Client: The target is a bacterial polymerase nucleotidyl transferase domain-containing protein.

Target sequence: MLTKDKILATLHEYKEEHKEQYGIEQIGIFGSYAREKATEQSDVDVFISLKHSNLFLLSRIRIELEELLGVPTDIVQLRERMNSYLKKQIEQEAISA

Starting minibinder: QEEDKKFFLRKIQAAKGDPKKAESRIRFFLRNYRDYKAEGEIDPELDREVHELLRGVEDILNQ

Co-folded model of the target and the binder:
Amino acid sequence: MLTKDKILATLHEYKEEHKEQYGIEQIGIFGSYAREKATEQSDVDVFISLKHSNLFLLSRIRIELEELLGVPTDIVQLRERMNSYLKKQIEQEAISA
Amino acid sequence: QEEDKKFFLRKIQAAKGDPKKAESRIRFFLRNYRDYKAEGEIDPELDREVHELLRGVEDILNQ
């Protein structure tokens, strides 16, 4: 099973490799892996901040991270008008990579 | 960009042998499309591209 530290290291390397090309400002985890309550059935919940909104790029990043991590991965883009419950969850749990 | 669109389409095609994976990738895209559209961030050209894409993957979603 992946660990929180391994996931964060992978996300950090991904950010550094793609920062300029994709415009990544922040990337990190929240959810069960951030709370250290993940099981083998848990998805990795990633939050990301991008310089410019880009629908296809967001989908590309999700696919690339899922392939790198080898575990089902969901990504939430940080946005001004995002769901308030989700925003609060990320604010409480986020661990930046 | 056009490169990211081509990447996405290739990955959808590559996942045809695993319908759940293909469906997951398409549903993630659609969820975010709906959010962007509700916030006024979809221009008409992108809107046409999304509708064209949806026609091309309709069989995957209906399986």

Consultant: Every structure and binding verdict here comes from computed models of the interface, not from measurement.

Client: What verdict would you give F7I, in the binder's first helix?

Consultant: Unfavourable; predicted binding goes down. F7 lies across the target's R60, I63 and E64, whereas isoleucine reaches only R60. The broad ring probably covers this target helix better, so F7 stays.

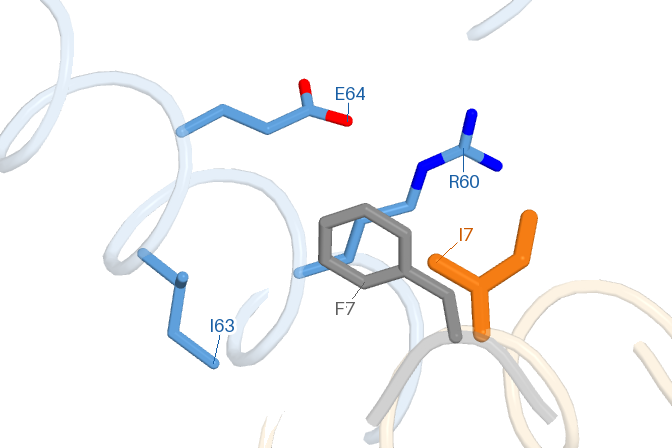
F7I beside target R60, I63 and E64, with the old side chain gray, the new one orange and target residues blue. Throughout, dashed lines are the polar contacts of just the one model drawn; the description keeps to bonds found in a majority of the models.

Client: If we make E3R in the same helix, do we lose affinity?

Consultant: No, predicted affinity is about level. Either side chain only grazes the target's R60, which may be why reversing the charge matters little. We keep the starting design.

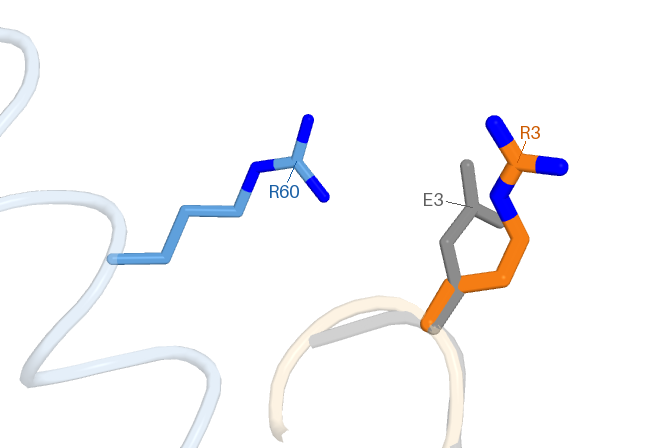
E3R with target R60.

Client: Is E49V, in the third helix, better, worse or the same as the current lead?

Consultant: About the same in predicted binding. Valine rests against the target's F56, which glutamate only brushes, but binder D4, F7 and F8 each lose some contact. The effects may cancel, and the replacement is not kept.

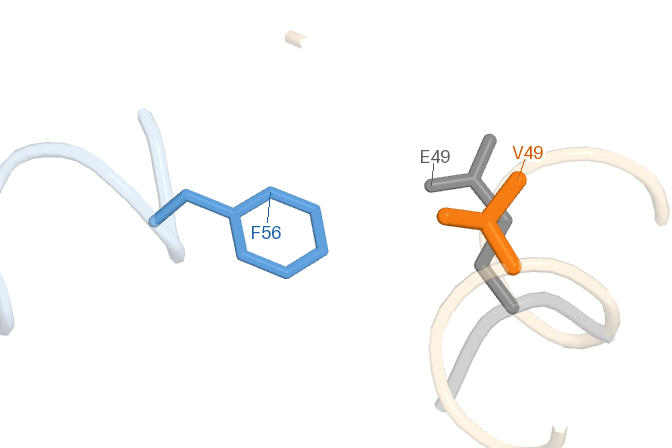
E49V with target F56.

Client: How would you judge K5M, in the first helix?

Consultant: Favourable; modelled binding goes up. Both side chains touch the target's F56, but uncharged methionine plausibly suits that hydrophobic ring better. Binder E49 also settles against F56 as binder F8 leaves it. This becomes the current lead.

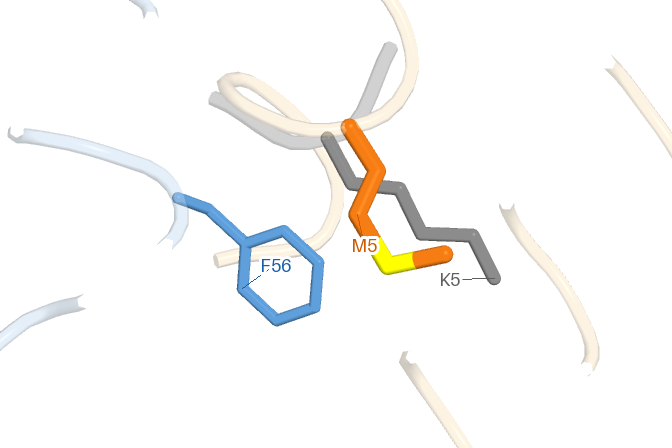
K5M with target F56.

Client: Does pairing D4Y in the first helix with N32V in the second cost affinity?

Consultant: Yes, predicted affinity falls. Tyrosine spreads over the target's Y22, N54, F56, L57 and R60, but gives up D4's salt bridge to R60. Valine meets target L58 as asparagine does. Wider contact is no guarantee of improvement, though neither replacement can be blamed alone. Both are dropped.

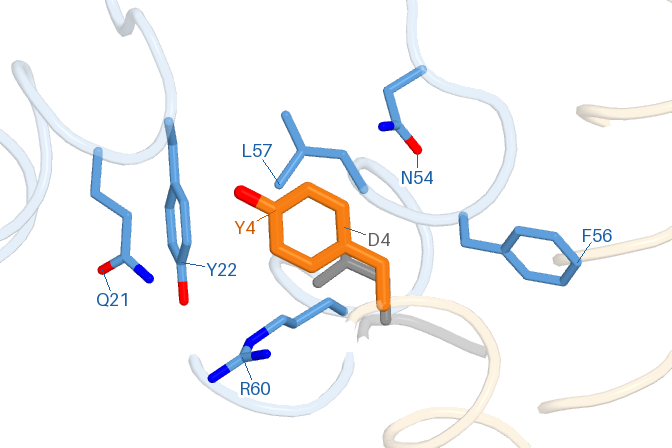
D4Y with target Y22, N54, F56, L57 and R60.

Client: How does F7R with second-helix E39Y compare with the current lead?

Consultant: Worse, by prediction. Arginine puts a positive charge near the target's R60 and no longer covers I63 and E64. Tyrosine reaches target R81, M82 and N83, with a backbone hydrogen bond to R81, but forfeits the salt bridge to R79. Either change could hurt, and neither is kept.

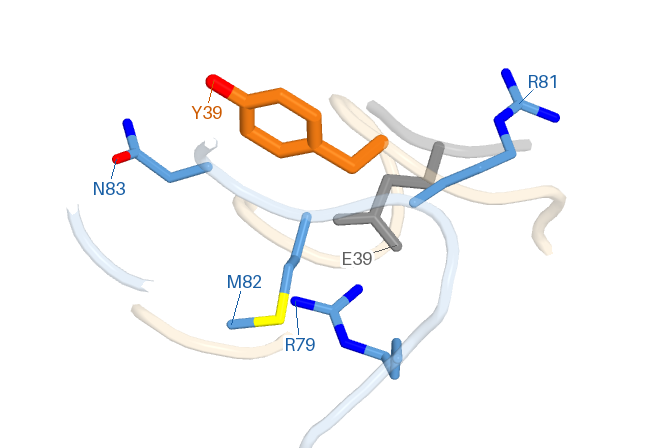
E39Y with target R79, R81, M82 and N83.

Client: What is your verdict on L46I, in the third helix?

Consultant: Neutral; computed binding is flat. Leucine touches the target's F56, while isoleucine finds no consistent partner, suggesting that this contact is dispensable. The current lead retains L46.

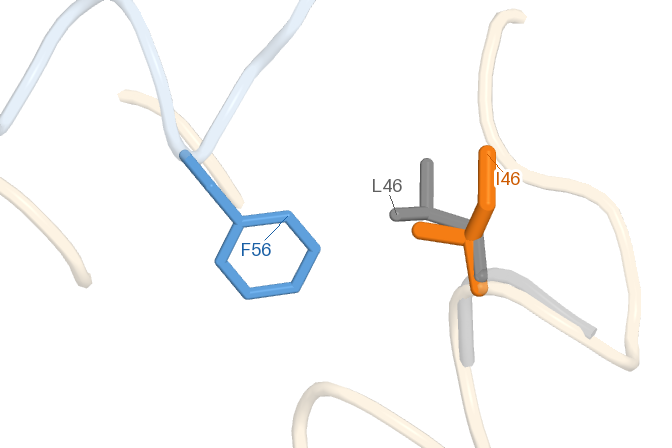
L46I with target F56.

Client: If we make Q1N at the binder's tip and R25H in the second helix, do we lose affinity?

Consultant: No, we are predicted to gain it. Histidine keeps R25's contact with target I63 and trades a salt bridge to E67 for a hydrogen bond to R62. Binder E39 adds a backbone hydrogen bond to target R81. N1 just skims target N54 and F56, where Q1 has no lasting contact. The new bonds may help, but this step cannot separate the replacements. Both join M5 in the current lead.

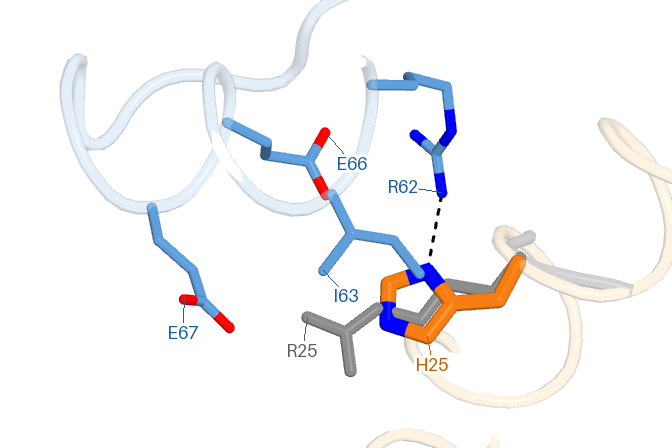
R25H with target R62, I63, E66 and E67.

Client: Is first-helix K11Y with E41R, in a loop, better, worse or the same?

Consultant: Far worse in predicted binding. Tyrosine stays against the target's I63 but turns K11's salt bridge with E67 into a hydrogen bond. R41 bonds to target S53, where E41 currently makes no stable contact, while binder Y36 loses its hold on target S53 and N54. These losses may outweigh a new bridge from binder K21 to target E67. We keep neither.

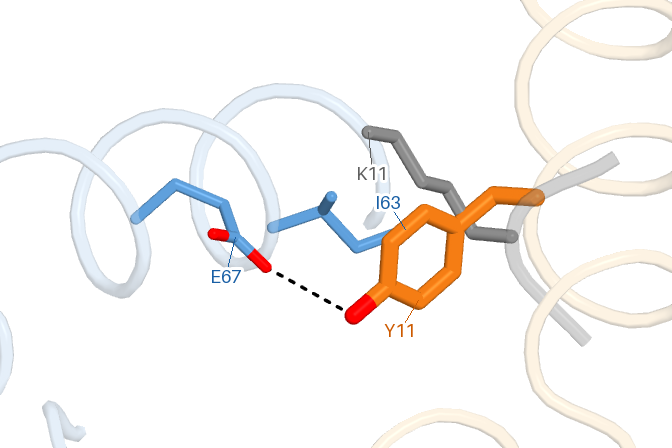
K11Y with target I63 and E67.

Client: How do you rate F7K together with third-helix V50F?

Consultant: Strongly unfavourable; expected binding drops sharply. Lysine, like arginine earlier, brings like charge close to the target's R60 and abandons I63 and E64. V50 lightly touches target L55 and F56, yet the larger phenylalanine makes no reliable contact. The result fits a preference for F7, though V50F may contribute. Both are set aside.

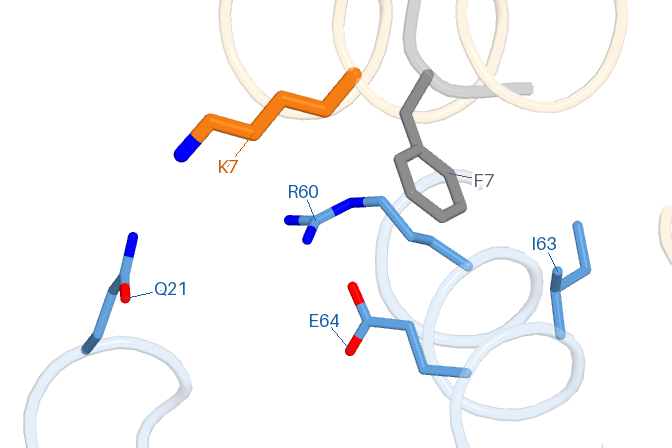
F7K with target Q21, R60, I63 and E64.

Client: Would D4N cost us affinity?

Consultant: No, modelled affinity holds. Asparagine still lies against the target's F56 and L57, and hydrogen-bonds to R60 in place of the salt bridge. Binder N1 also gains a hydrogen bond to target N54. A neutral polar partner for R60 seems sufficient, but with no clear gain, D4 stays.

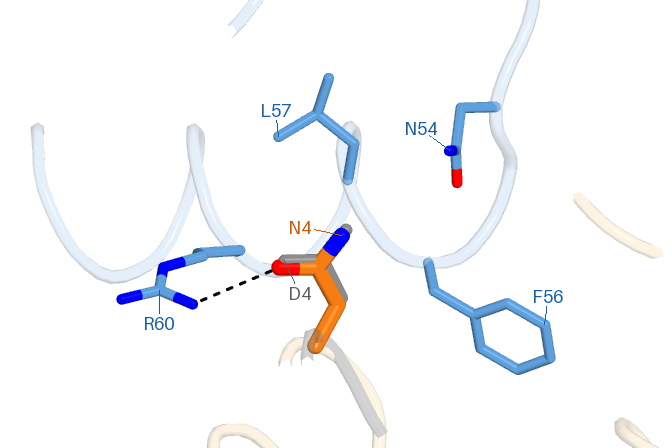
D4N with target N54, F56, L57 and R60.

Client: Where does F29Y, in the second helix, stand against the current lead?

Consultant: It is predicted to bind worse. Both rings contact the target's L55 and F56, but binder N32 loses target L58, and binder Y36 loses target S53 and N54. The added hydroxyl may fit poorly in this hydrophobic patch and shift the helix. F29 remains.

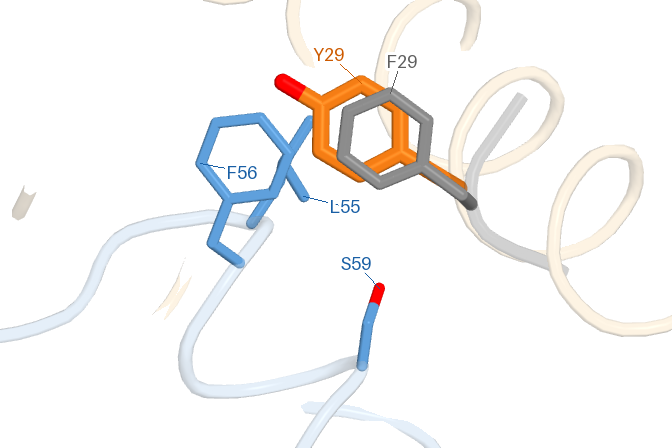
F29Y with target L55, F56 and S59.

Client: What verdict goes to H25Y with E39S?

Consultant: Very unfavourable; predicted binding falls a long way. In the current lead, H25 hydrogen-bonds to the target's R62 and touches I63, while E39 engages target R79 and R81. Tyrosine may be too bulky, and serine cannot form a salt bridge. However, the variant cannot be placed reliably on the target, so its contacts are unknown. It is dropped.

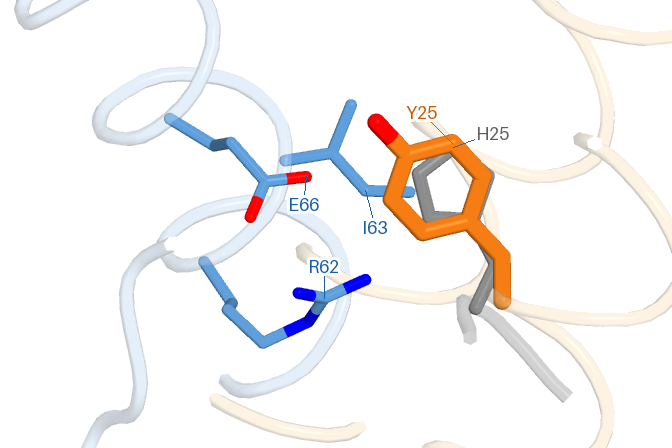
H25Y laid onto the earlier design's pose, with target R62, I63 and E66.

Client: If we combine D4N and E49Q, do we lose affinity?

Consultant: No, computed affinity is essentially kept. N4 again hydrogen-bonds to the target's R60, and glutamine leans on target F56 as E49 does. Neither negative charge appears essential. The current lead is unchanged.

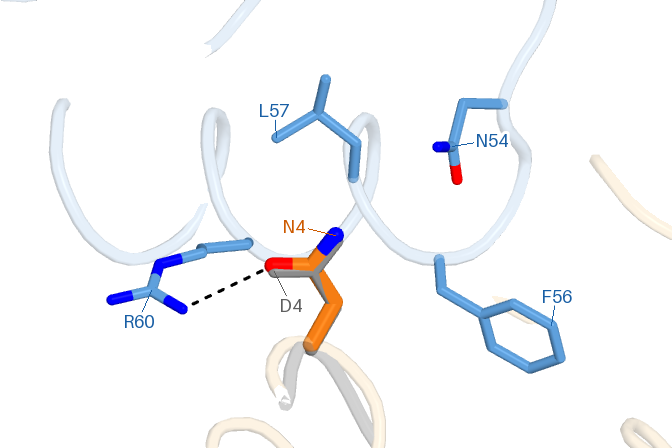
D4N, from the paired replacement, with target N54, F56, L57 and R60.

Client: Is D4I with M5R better, worse or the same?

Consultant: Worse, as modelled. Isoleucine touches the target's F56, L57 and R60 but offers R60 no polar partner. Arginine keeps methionine's contact with target F56, yet restores a positive charge where lysine already does less well. Either could explain the decline, so we retain D4 and M5.

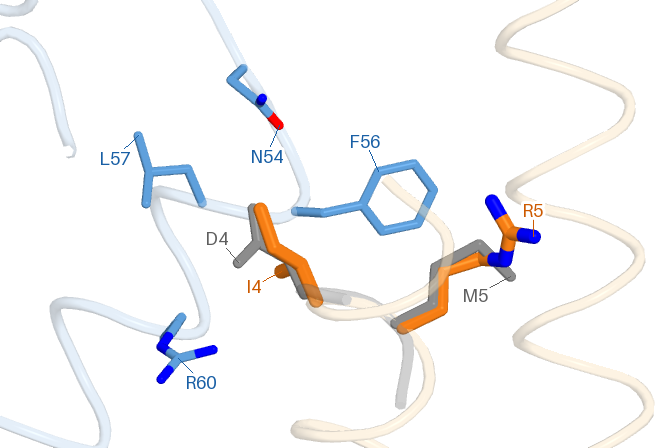
D4I and M5R with target N54, F56, L57 and R60.

Client: How would you judge F28D with R31E, both in the second helix?

Consultant: Highly unfavourable; predicted binding drops steeply. F28 nestles among the target's L58, S59, R62 and I75, while R31 forms a salt bridge with target D74 and a hydrogen bond to the I75 backbone. No dependable binding arrangement emerges for the variant. Plausibly, aspartate removes a hydrophobic anchor and glutamate repels D74. Neither goes forward.

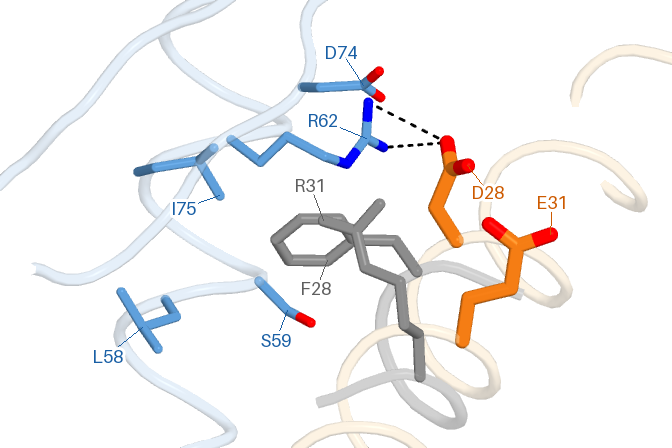
F28D and R31E with target L58, S59, R62, D74 and I75.

Client: Do we give up affinity with R31Y and V50F?

Consultant: Yes, expected affinity falls. Tyrosine loses R31's links to target D74 and I75, and F50 again lacks valine's faint contact with target L55 and F56. Binder H25 also loses its bond to target R62. Removing R31 is a likely cause, but this step does not isolate it. The current lead stands.

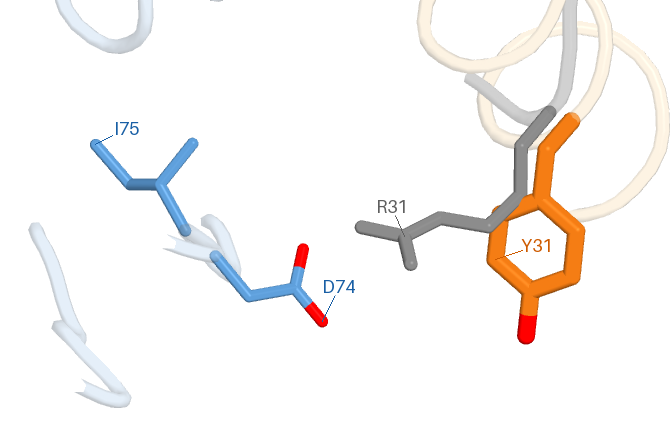
R31Y with target D74 and I75.

Client: Which design comes out best overall?

Consultant: The one carrying Q1N, K5M and R25H. It is predicted to bind far better than the start, with a confidently modelled interface.

Final sequence: NEEDMKFFLRKIQAAKGDPKKAESHIRFFLRNYRDYKAEGEIDPELDREVHELLRGVEDILNQ

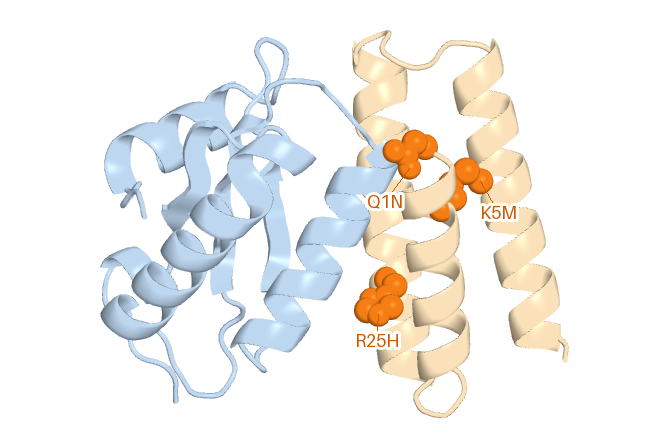
The whole final complex, with the target pale blue, the binder pale orange and side chains that differ from the start as orange spheres.

Client: So what does this target want from a binder?

Consultant: The predictions favour hydrophobic cover along the target helix that carries L55, F56, L58 and I63. On the binder, that means phenylalanine at 7 across target R60, I63 and E64, methionine at 5 against target F56, and phenylalanine at 29 over target L55 and F56. Single replacements support each choice. Binder F28 also looks central, though it changes only in a pair.

Around that core, they favour matched polar partners. Binder position 4 takes aspartate or asparagine for target R60. With less certainty, because the evidence comes from paired steps, binder K11 suits target E67, H25 suits target R62, R31 suits target D74, and E39 suits target R79 and R81. Binder positions 3, 46 and 49 tolerate the replacements tried.

The predictions argue against smaller or positive side chains at binder position 7, positive charge at 5 and a hydroxyl on the ring at 29. More tentatively, they discourage acids at 28 and 31, phenylalanine at 50, and trading a matched polar contact for extra bulk.